# An antibody Fv against a Nocardiaceae PASTA domain

The site on this PASTA domain-containing protein from Nocardiaceae is largely loop, with a cluster of lysines and arginines and scattered aromatic and aliphatic side chains. Charged groups and exposed backbone are comfortable in water, so a binder that covers them has to replace the hydrogen bonds it takes away.

Target sequence: MPNVVCMNLQAAQNKIQEAGVWYSRSTDATGKGRRQVLDANWIVVAQTPNPGVLIGEGDAVLSVVKNGEPNSCR

Starting Fv: VH: QVQLVQSGAEVKKPGSSVKVSCKASGYTFTDYYMHWVRQAPGQGLEWIGWIDPGDGETEYNEKFKGKATITADESTNTAYMELSSLRSEDTAVYYCAREGPGGGLDYWGQGTLVTVSS VL: DIQMTQSPSTLSASVGDRVTITCRSSQSILESNGEEYLEWYQQKPGKAPKLLIYKVSNLGSGVPARFSGSGSGTEFTLTISSLQPDDFATYYCFQLGSKGSTFGQGTKVEVK

Predicted starting complex, target first:
């Protein structure tokens, strides 16, 4: 599992694919249940599992907020 | 209680434009995507597009690109859909609908009949 | 664009019947977040559509338990386990997606 926290969602998915895993999951970290339609508009604020853990298809879960929403990334 | 109230029926001539409003109440307007859907008389449902009122992001059905313009005014909790270059085949009931958590158009406006005739 | 095709277009049924409506997509509707946003709507004449099912199998608020959804990939079904008088209506599948969103053409459920 690569380290993808604070990347935009599209870049995070690309990095996971470069690590050999084609499908990952994403979820709205605010709990509002919004669909991630354009992945570049979202920023990863948390990931599961932690970096370095071996993952298969669909094991990676990325928690995201929209660009400009409160987050700890700088 | 969630409510979507649309503007009243319109009668328009071919070549003109119309702007339909959808006023939201009972929830935080910027937290949910707003969709527009039409239904011509005796026909099925046709998706036009959606807007995120929080940041102005939109997506349109390819058929309606250049035809429909979806906007939102956060200060009045109102979404708008404007149709340009109206033709008789644009005669339909136009609905706004809110996308709820996890998807699903859970609340619908009452519909706005737009009639295009000479 | 994804095309959604419902079958049958019209269905004659009696109260108490088990009714199944099929929706097929022209391609997979699986989104990059691992979800399938396949929905079912009920519409009666002169009324706005009503959400029945979202994300393939989740019941909308206040929807009776006789409605259920299933499927994956390109084939999805709405099932009414025991048709009631209130269920004579037109049903639409709807796909929400990053490749555009599309309604099926509708299935009218009529009194036999």

Every structure and binding effect described here is inferred by computation, not observed. Binder residues are labelled VH or VL, and unlabelled residues are the target's. Numbering runs sequentially along each chain rather than following an antibody scheme.

## Arg35 and the surrounding loops

The first design is VH Glu99→Tyr/VL Ser98→Met. VH Glu99, in CDR-H3, lies against Arg35 and forms a salt bridge with it, while VL Ser98, in CDR-L3, only grazes Val37. The design scores far below the starting Fv, which remains the current lead. The model cannot place the complex reliably, so no new contacts can be read. Leaving Arg35 without its counter-charge is a plausible cause, though the methionine may contribute.

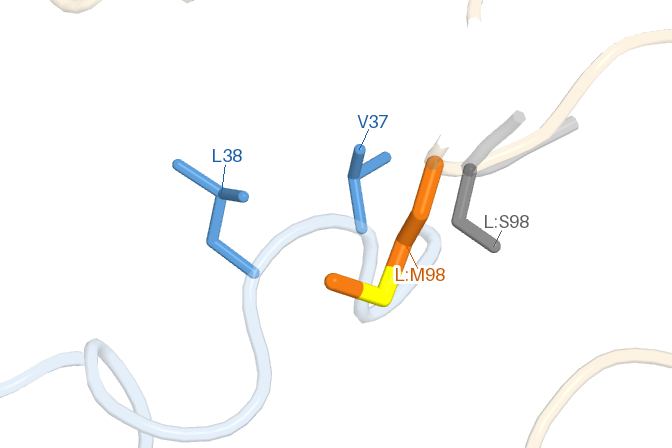
VL Ser98→Met near Val37 and Leu38, with the old side chain gray, the new one orange and target residues blue. Dashes in these pictures mark polar contacts in a single prediction; only those that persist from model to model count as bonds in the text.

In VH Tyr32→Arg/VL Gly34→Ser, the CDR-H1 tyrosine has no lasting target contact and the CDR-L1 glycine just brushes Ser24 and Arg25. The pair is predicted to stabilize the complex greatly and becomes the current lead. VH Arg32 hydrogen-bonds to the backbone of Lys32, and VL Ser34 to that of Ser24. Either bond could matter, and the first suggests that an arginine can suit a basic loop by engaging its main chain.

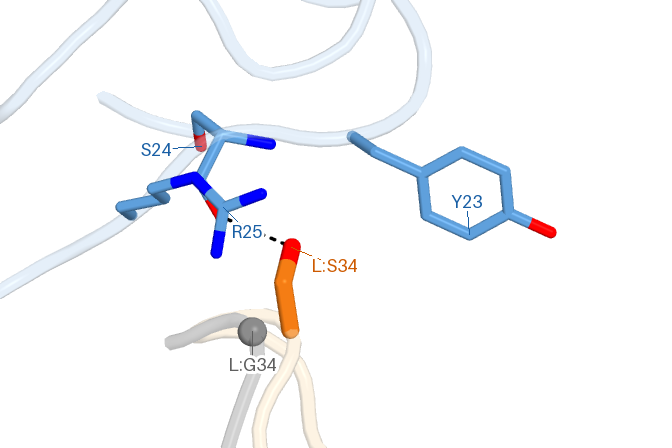
VL Gly34→Ser beside Tyr23, Ser24 and Arg25.

VL Leu30→Phe/VL Leu96→His replaces leucines that rest on Tyr23 and Arg35, respectively. This design scores below the current lead. VL His96 keeps the packing and adds a hydrogen bond to Arg35, but VL Phe30 finds no stable contact, and VL Ser98 loosens from Val37. The extra bond apparently does not repay the lost packing, or the ring may crowd the arginine.

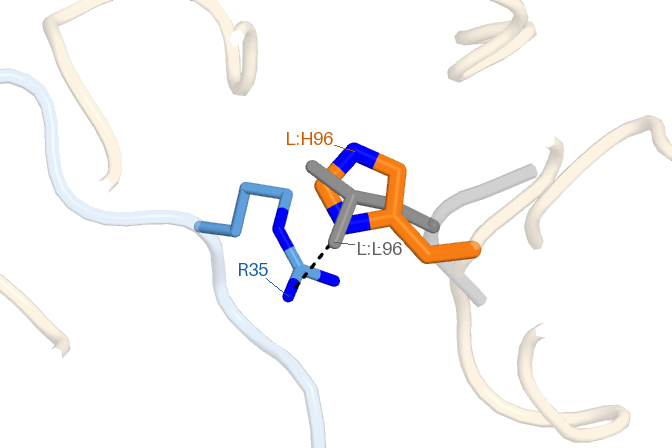
VL Leu96→His next to Arg35.

## CDR-L1 and the Trp22–Ser24 stretch

VH Asp55→Asn/VL Ser32→Leu alters a CDR-H2 aspartate that packs and ion-pairs with Lys66, and a serine hydrogen-bonded to Asp39. Predicted binding is about unchanged, and the current lead stays. VL Leu32 settles against Gln13 and Trp22, with a main-chain hydrogen bond to Ser24. VH Asn55 hardly reaches Lys66, although VH Tyr33 now contacts that lysine. A nonpolar gain may be cancelling an electrostatic loss.

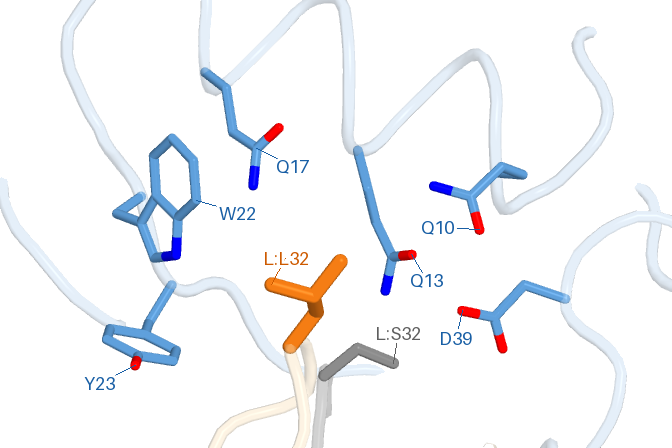
VL Ser32→Leu among Gln13, Trp22, Tyr23 and Asp39.

VL Leu30→Lys/VL Ser32→Leu again changes the serine bonded to Asp39, this time with the leucine lying on Tyr23. By the model, this design is more likely to bind, and it takes over as the current lead. VL Lys30 still rests on Tyr23, as its long aliphatic stem allows, and VL Leu32 packs against Trp22. VL Leu32 and VL Ser34 both make main-chain bonds to Ser24, while VL Asn33 engages Arg25 and Ser26. CDR-L1 seems better seated as a whole, here with VH Asp55 intact.

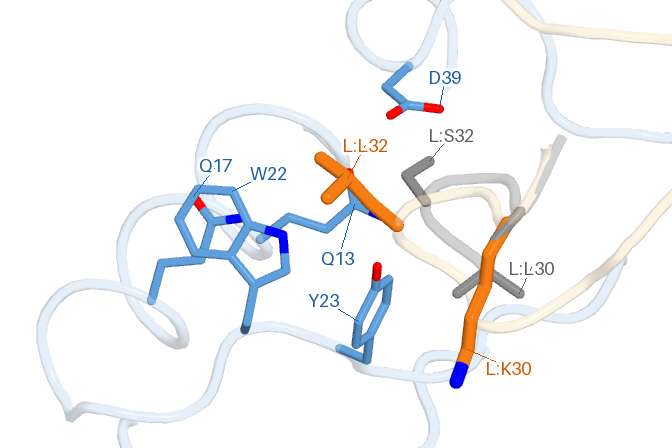
VL Leu30→Lys/VL Ser32→Leu, with Gln13, Trp22, Tyr23 and Asp39.

Next comes VL Glu31→Gln/VL Leu96→Ala, where the glutamate skims Tyr23 and the leucine presses on Arg35. The result scores above the current lead and replaces it. VL Gln31 remains peripheral, VL Ala96 scarcely meets Arg35, and VH Arg32 gains a second backbone bond, to Gly33. The local contacts do not explain the gain. Extra room around Arg35 may help the basic loop settle, or removing a charge may matter.

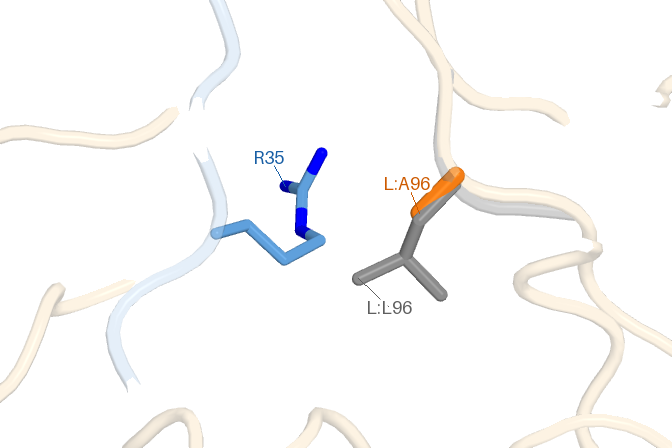
VL Leu96→Ala beside Arg35.

VH Gly102→Asp/VL Leu32→Ser changes a CDR-H3 glycine whose backbone bonds to Gly33, and the leucine now covering Gln13 and Trp22. The mutations are predicted to destabilize the complex. Both positions keep their main-chain bonds, but the leucine's packing disappears, VH Arg32 releases Gly33 and VH Tyr33 leaves Arg34. Uncovering Trp22 probably costs something, and the added acid finds no salt bridge to compensate.

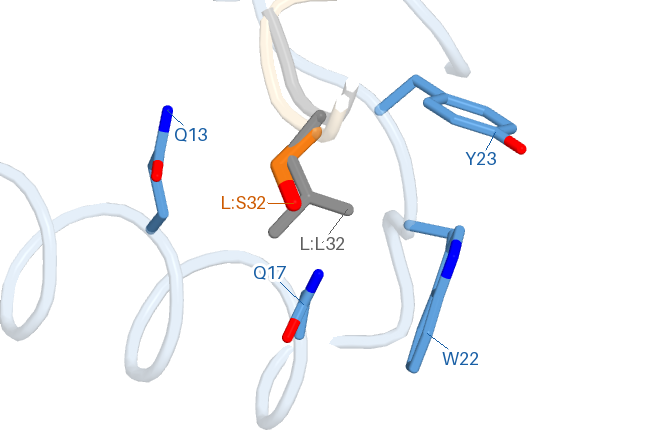
VL Leu32→Ser facing Gln13, Gln17, Trp22 and Tyr23.

## CDR-H1, CDR-H2 and the lysines

In VH Asp31→Glu/VH Arg32→Tyr, the aspartate is salt-bridged to Lys32 and the arginine holds the backbone of Lys32 and Gly33. The model finds this design less likely to bind than the current lead. VH Glu31 preserves the salt bridge, whereas VH Tyr32 makes no persistent contact and VH Tyr33 slips off Arg34. The missing backbone bonds are the likelier cause.

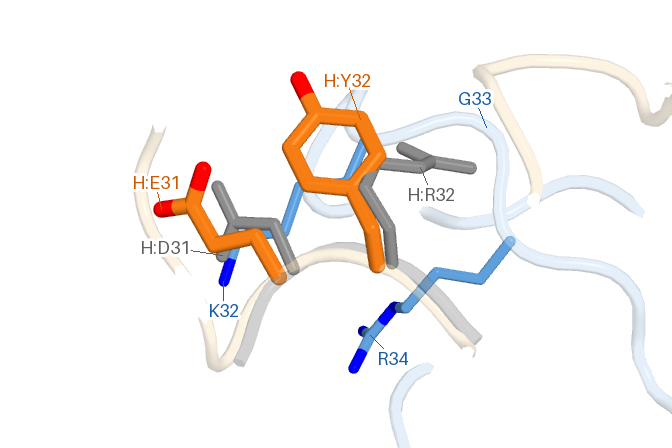
VH Asp31→Glu/VH Arg32→Tyr alongside Lys32, Gly33 and Arg34.

VH Gly54→Leu/VL Ser98→His involves a CDR-H2 glycine with no regular partner and the serine at the edge of Val37. It scores level with the current lead, which is retained. VH Leu54 reaches Glu69, VL His98 holds no contact, and VH Tyr33 loses Arg34. A leucine against an acidic residue plausibly offers little hydrophobic reward.

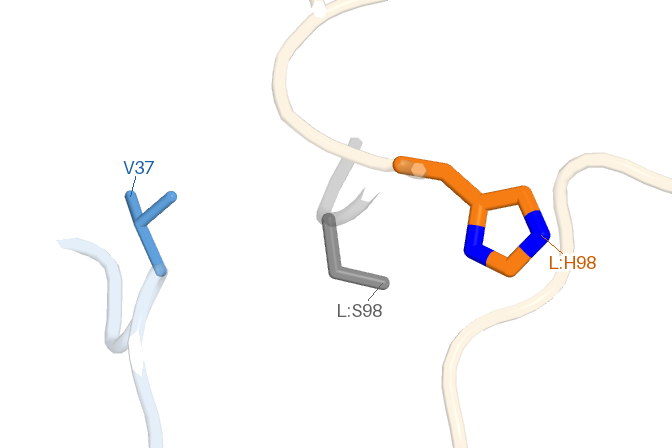
VL Ser98→His near Val37.

VH Tyr33→Phe/VH Asp55→Thr changes a tyrosine that lies along Arg34 and Arg35 and bonds to the Arg35 backbone, together with an acid paired with Lys66. The predicted result is a large destabilization. VH Phe33 retains only Arg34, VH Thr55 hardly meets Lys66, and new packing on Val37 and Leu38 does not make up the difference. Since the design with VH Asn55 loses the same salt bridge and holds level, suspicion falls on the tyrosine hydroxyl, although that design's VL Leu32 may mask a cost.

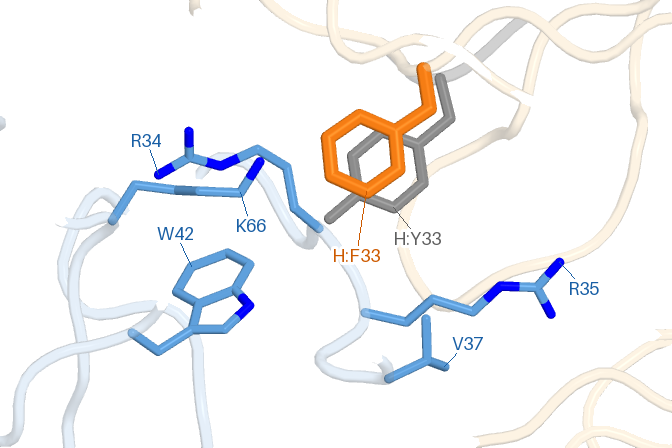
VH Tyr33→Phe among Arg34, Arg35, Val37, Trp42 and Lys66.

## The VL loops and their VH neighbours

VL Lys30→Leu/VL Ala96→Leu restores two starting residues, in place of a lysine on Tyr23 and an alanine just within reach of Arg35. It scores below the current lead. The leucines pack on those same partners, yet three contacts go elsewhere: VH Arg32 with Gly33, VH Tyr33 with Arg34, and VL Asn33 with Arg25. This fits the idea that bulk beside Arg35 shifts the basic loop, without separating the two mutations.

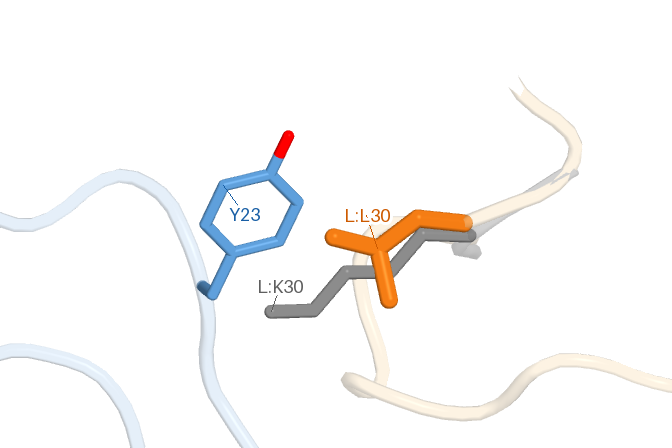
VL Lys30→Leu against Tyr23.

VL Leu32→Ser/VL Ser98→Pro swaps out the leucine on Gln13 and Trp22 and the serine bordering Val37. Binding becomes less likely, by the model. VL Ser32 keeps only the main-chain bond to Ser24, VL Pro98 stays marginal, and VH Arg32 lets go of Gly33. Lost cover for Trp22 is again a reasonable explanation, though proline could also constrain CDR-L3.

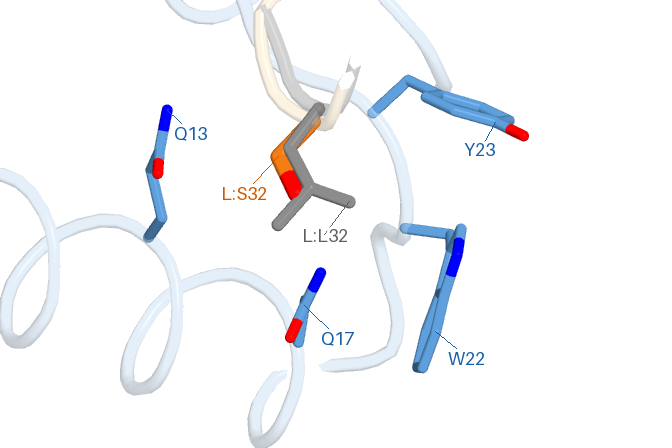
VL Leu32→Ser opposite Gln13, Gln17, Trp22 and Tyr23.

With VL Gln31→Met/VL Asn33→Leu, the glutamine only skirts Tyr23, while the asparagine lies on Arg25 and hydrogen-bonds to Ser26. The pair is predicted to destabilize the complex. VL Met31 makes glancing contact with Tyr23 and Gln36. VL Leu33 moves onto Ser24 and bonds to its backbone, while VL Ser34 loses its own hold there. Without the amide as an anchor, CDR-L1 appears to slip out of register.

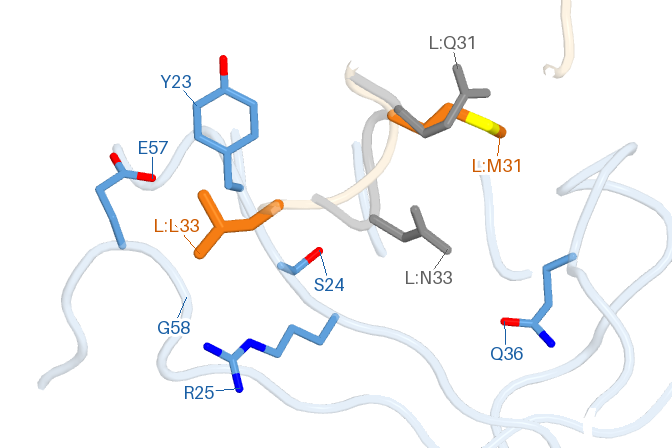
VL Gln31→Met/VL Asn33→Leu near Tyr23, Ser24, Arg25 and Gln36, with the old binder laid onto the new pose.

VH Arg32→Tyr/VL Leu32→Ser replaces both the arginine bonded to Lys32 and Gly33 and the leucine on Gln13 and Trp22. This design falls far below the current lead in score. VH Tyr32 merely brushes Lys32, and VL Ser32 returns to Asp39 without the Ser24 bond. Each reversion comes with a smaller drop in other pairings, which suggests that their costs add up.

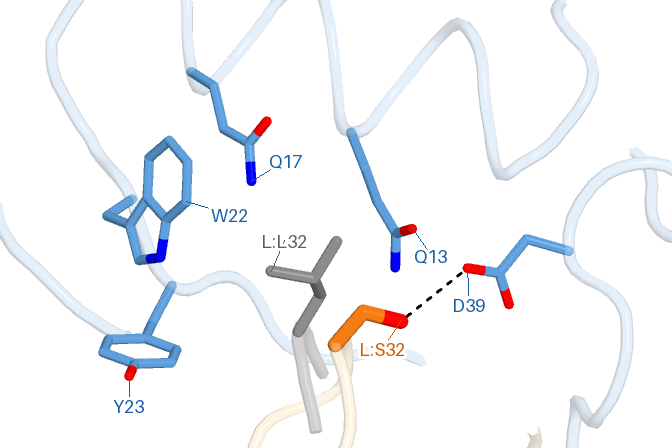
VL Leu32→Ser with Gln13, Trp22, Tyr23 and Asp39.

VH Asp52→Ala/VH Gly102→Phe changes another salt-bridge partner of Lys66 and the glycine bonded to Gly33. The model makes it far less likely to bind. VH Ala52 hardly contacts Lys66, and VH Phe102 loses the main-chain bond that aspartate could keep. VH Arg32, VH Tyr33 and VH Glu99 also give up contacts along Gly33–Arg35. The bulky ring may displace that loop, but the lost charge could matter as much.

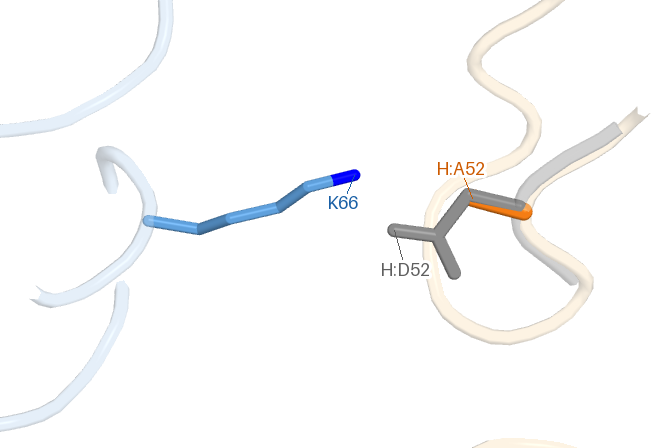
VH Asp52→Ala beside Lys66.

## The whole interface

The best design carries VH Tyr32→Arg/VL Leu30→Lys/VL Glu31→Gln/VL Ser32→Leu/VL Gly34→Ser/VL Leu96→Ala. It scores far above the starting Fv, and its interface is predicted with confidence.

Final Fv: VH: QVQLVQSGAEVKKPGSSVKVSCKASGYTFTDRYMHWVRQAPGQGLEWIGWIDPGDGETEYNEKFKGKATITADESTNTAYMELSSLRSEDTAVYYCAREGPGGGLDYWGQGTLVTVSS VL: DIQMTQSPSTLSASVGDRVTITCRSSQSIKQLNSEEYLEWYQQKPGKAPKLLIYKVSNLGSGVPARFSGSGSGTEFTLTISSLQPDDFATYYCFQAGSKGSTFGQGTKVEVK

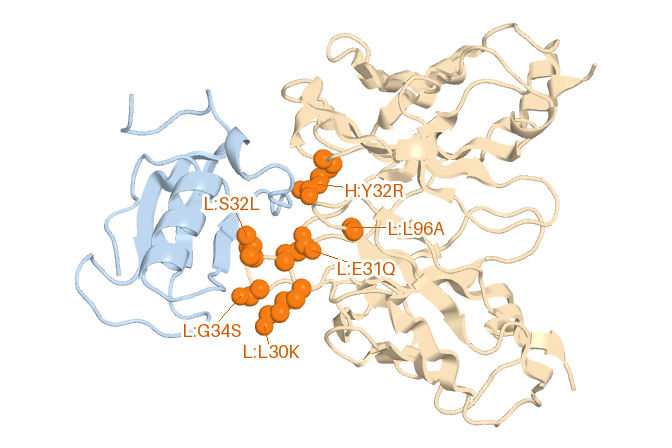
The final complex, with the target pale blue, the binder pale orange and side chains that differ from the start as orange spheres.

The predictions favor acids facing the target's basic side chains: VH Asp31 at Lys32, VH Glu99 at Arg35, and VH Asp52, VH Asp55 and VH Glu57 around Lys66. They also favor hydrogen bonds to the Lys32–Arg35 backbone from VH Arg32, VH Tyr33 and VH Gly102. VH Trp50 on Val37 and VL Tyr37 on Arg35 supply aromatic packing, though neither is varied.

On the Trp22 side, the model prefers nonpolar VL Leu32 against the tryptophan, VL Lys30 along Tyr23, and small polar VL Asn33 and VL Ser34 bonding to Ser26 and Ser24. It leans toward a small side chain at VL 96.

Mutations always come in pairs, so each assignment is an inference. With that limit, the predictions argue against stripping acids from around Arg35 and Lys66, removing the VH Tyr33 hydroxyl, adding bulk at VH 102 or VL 96, and making VL 33 hydrophobic.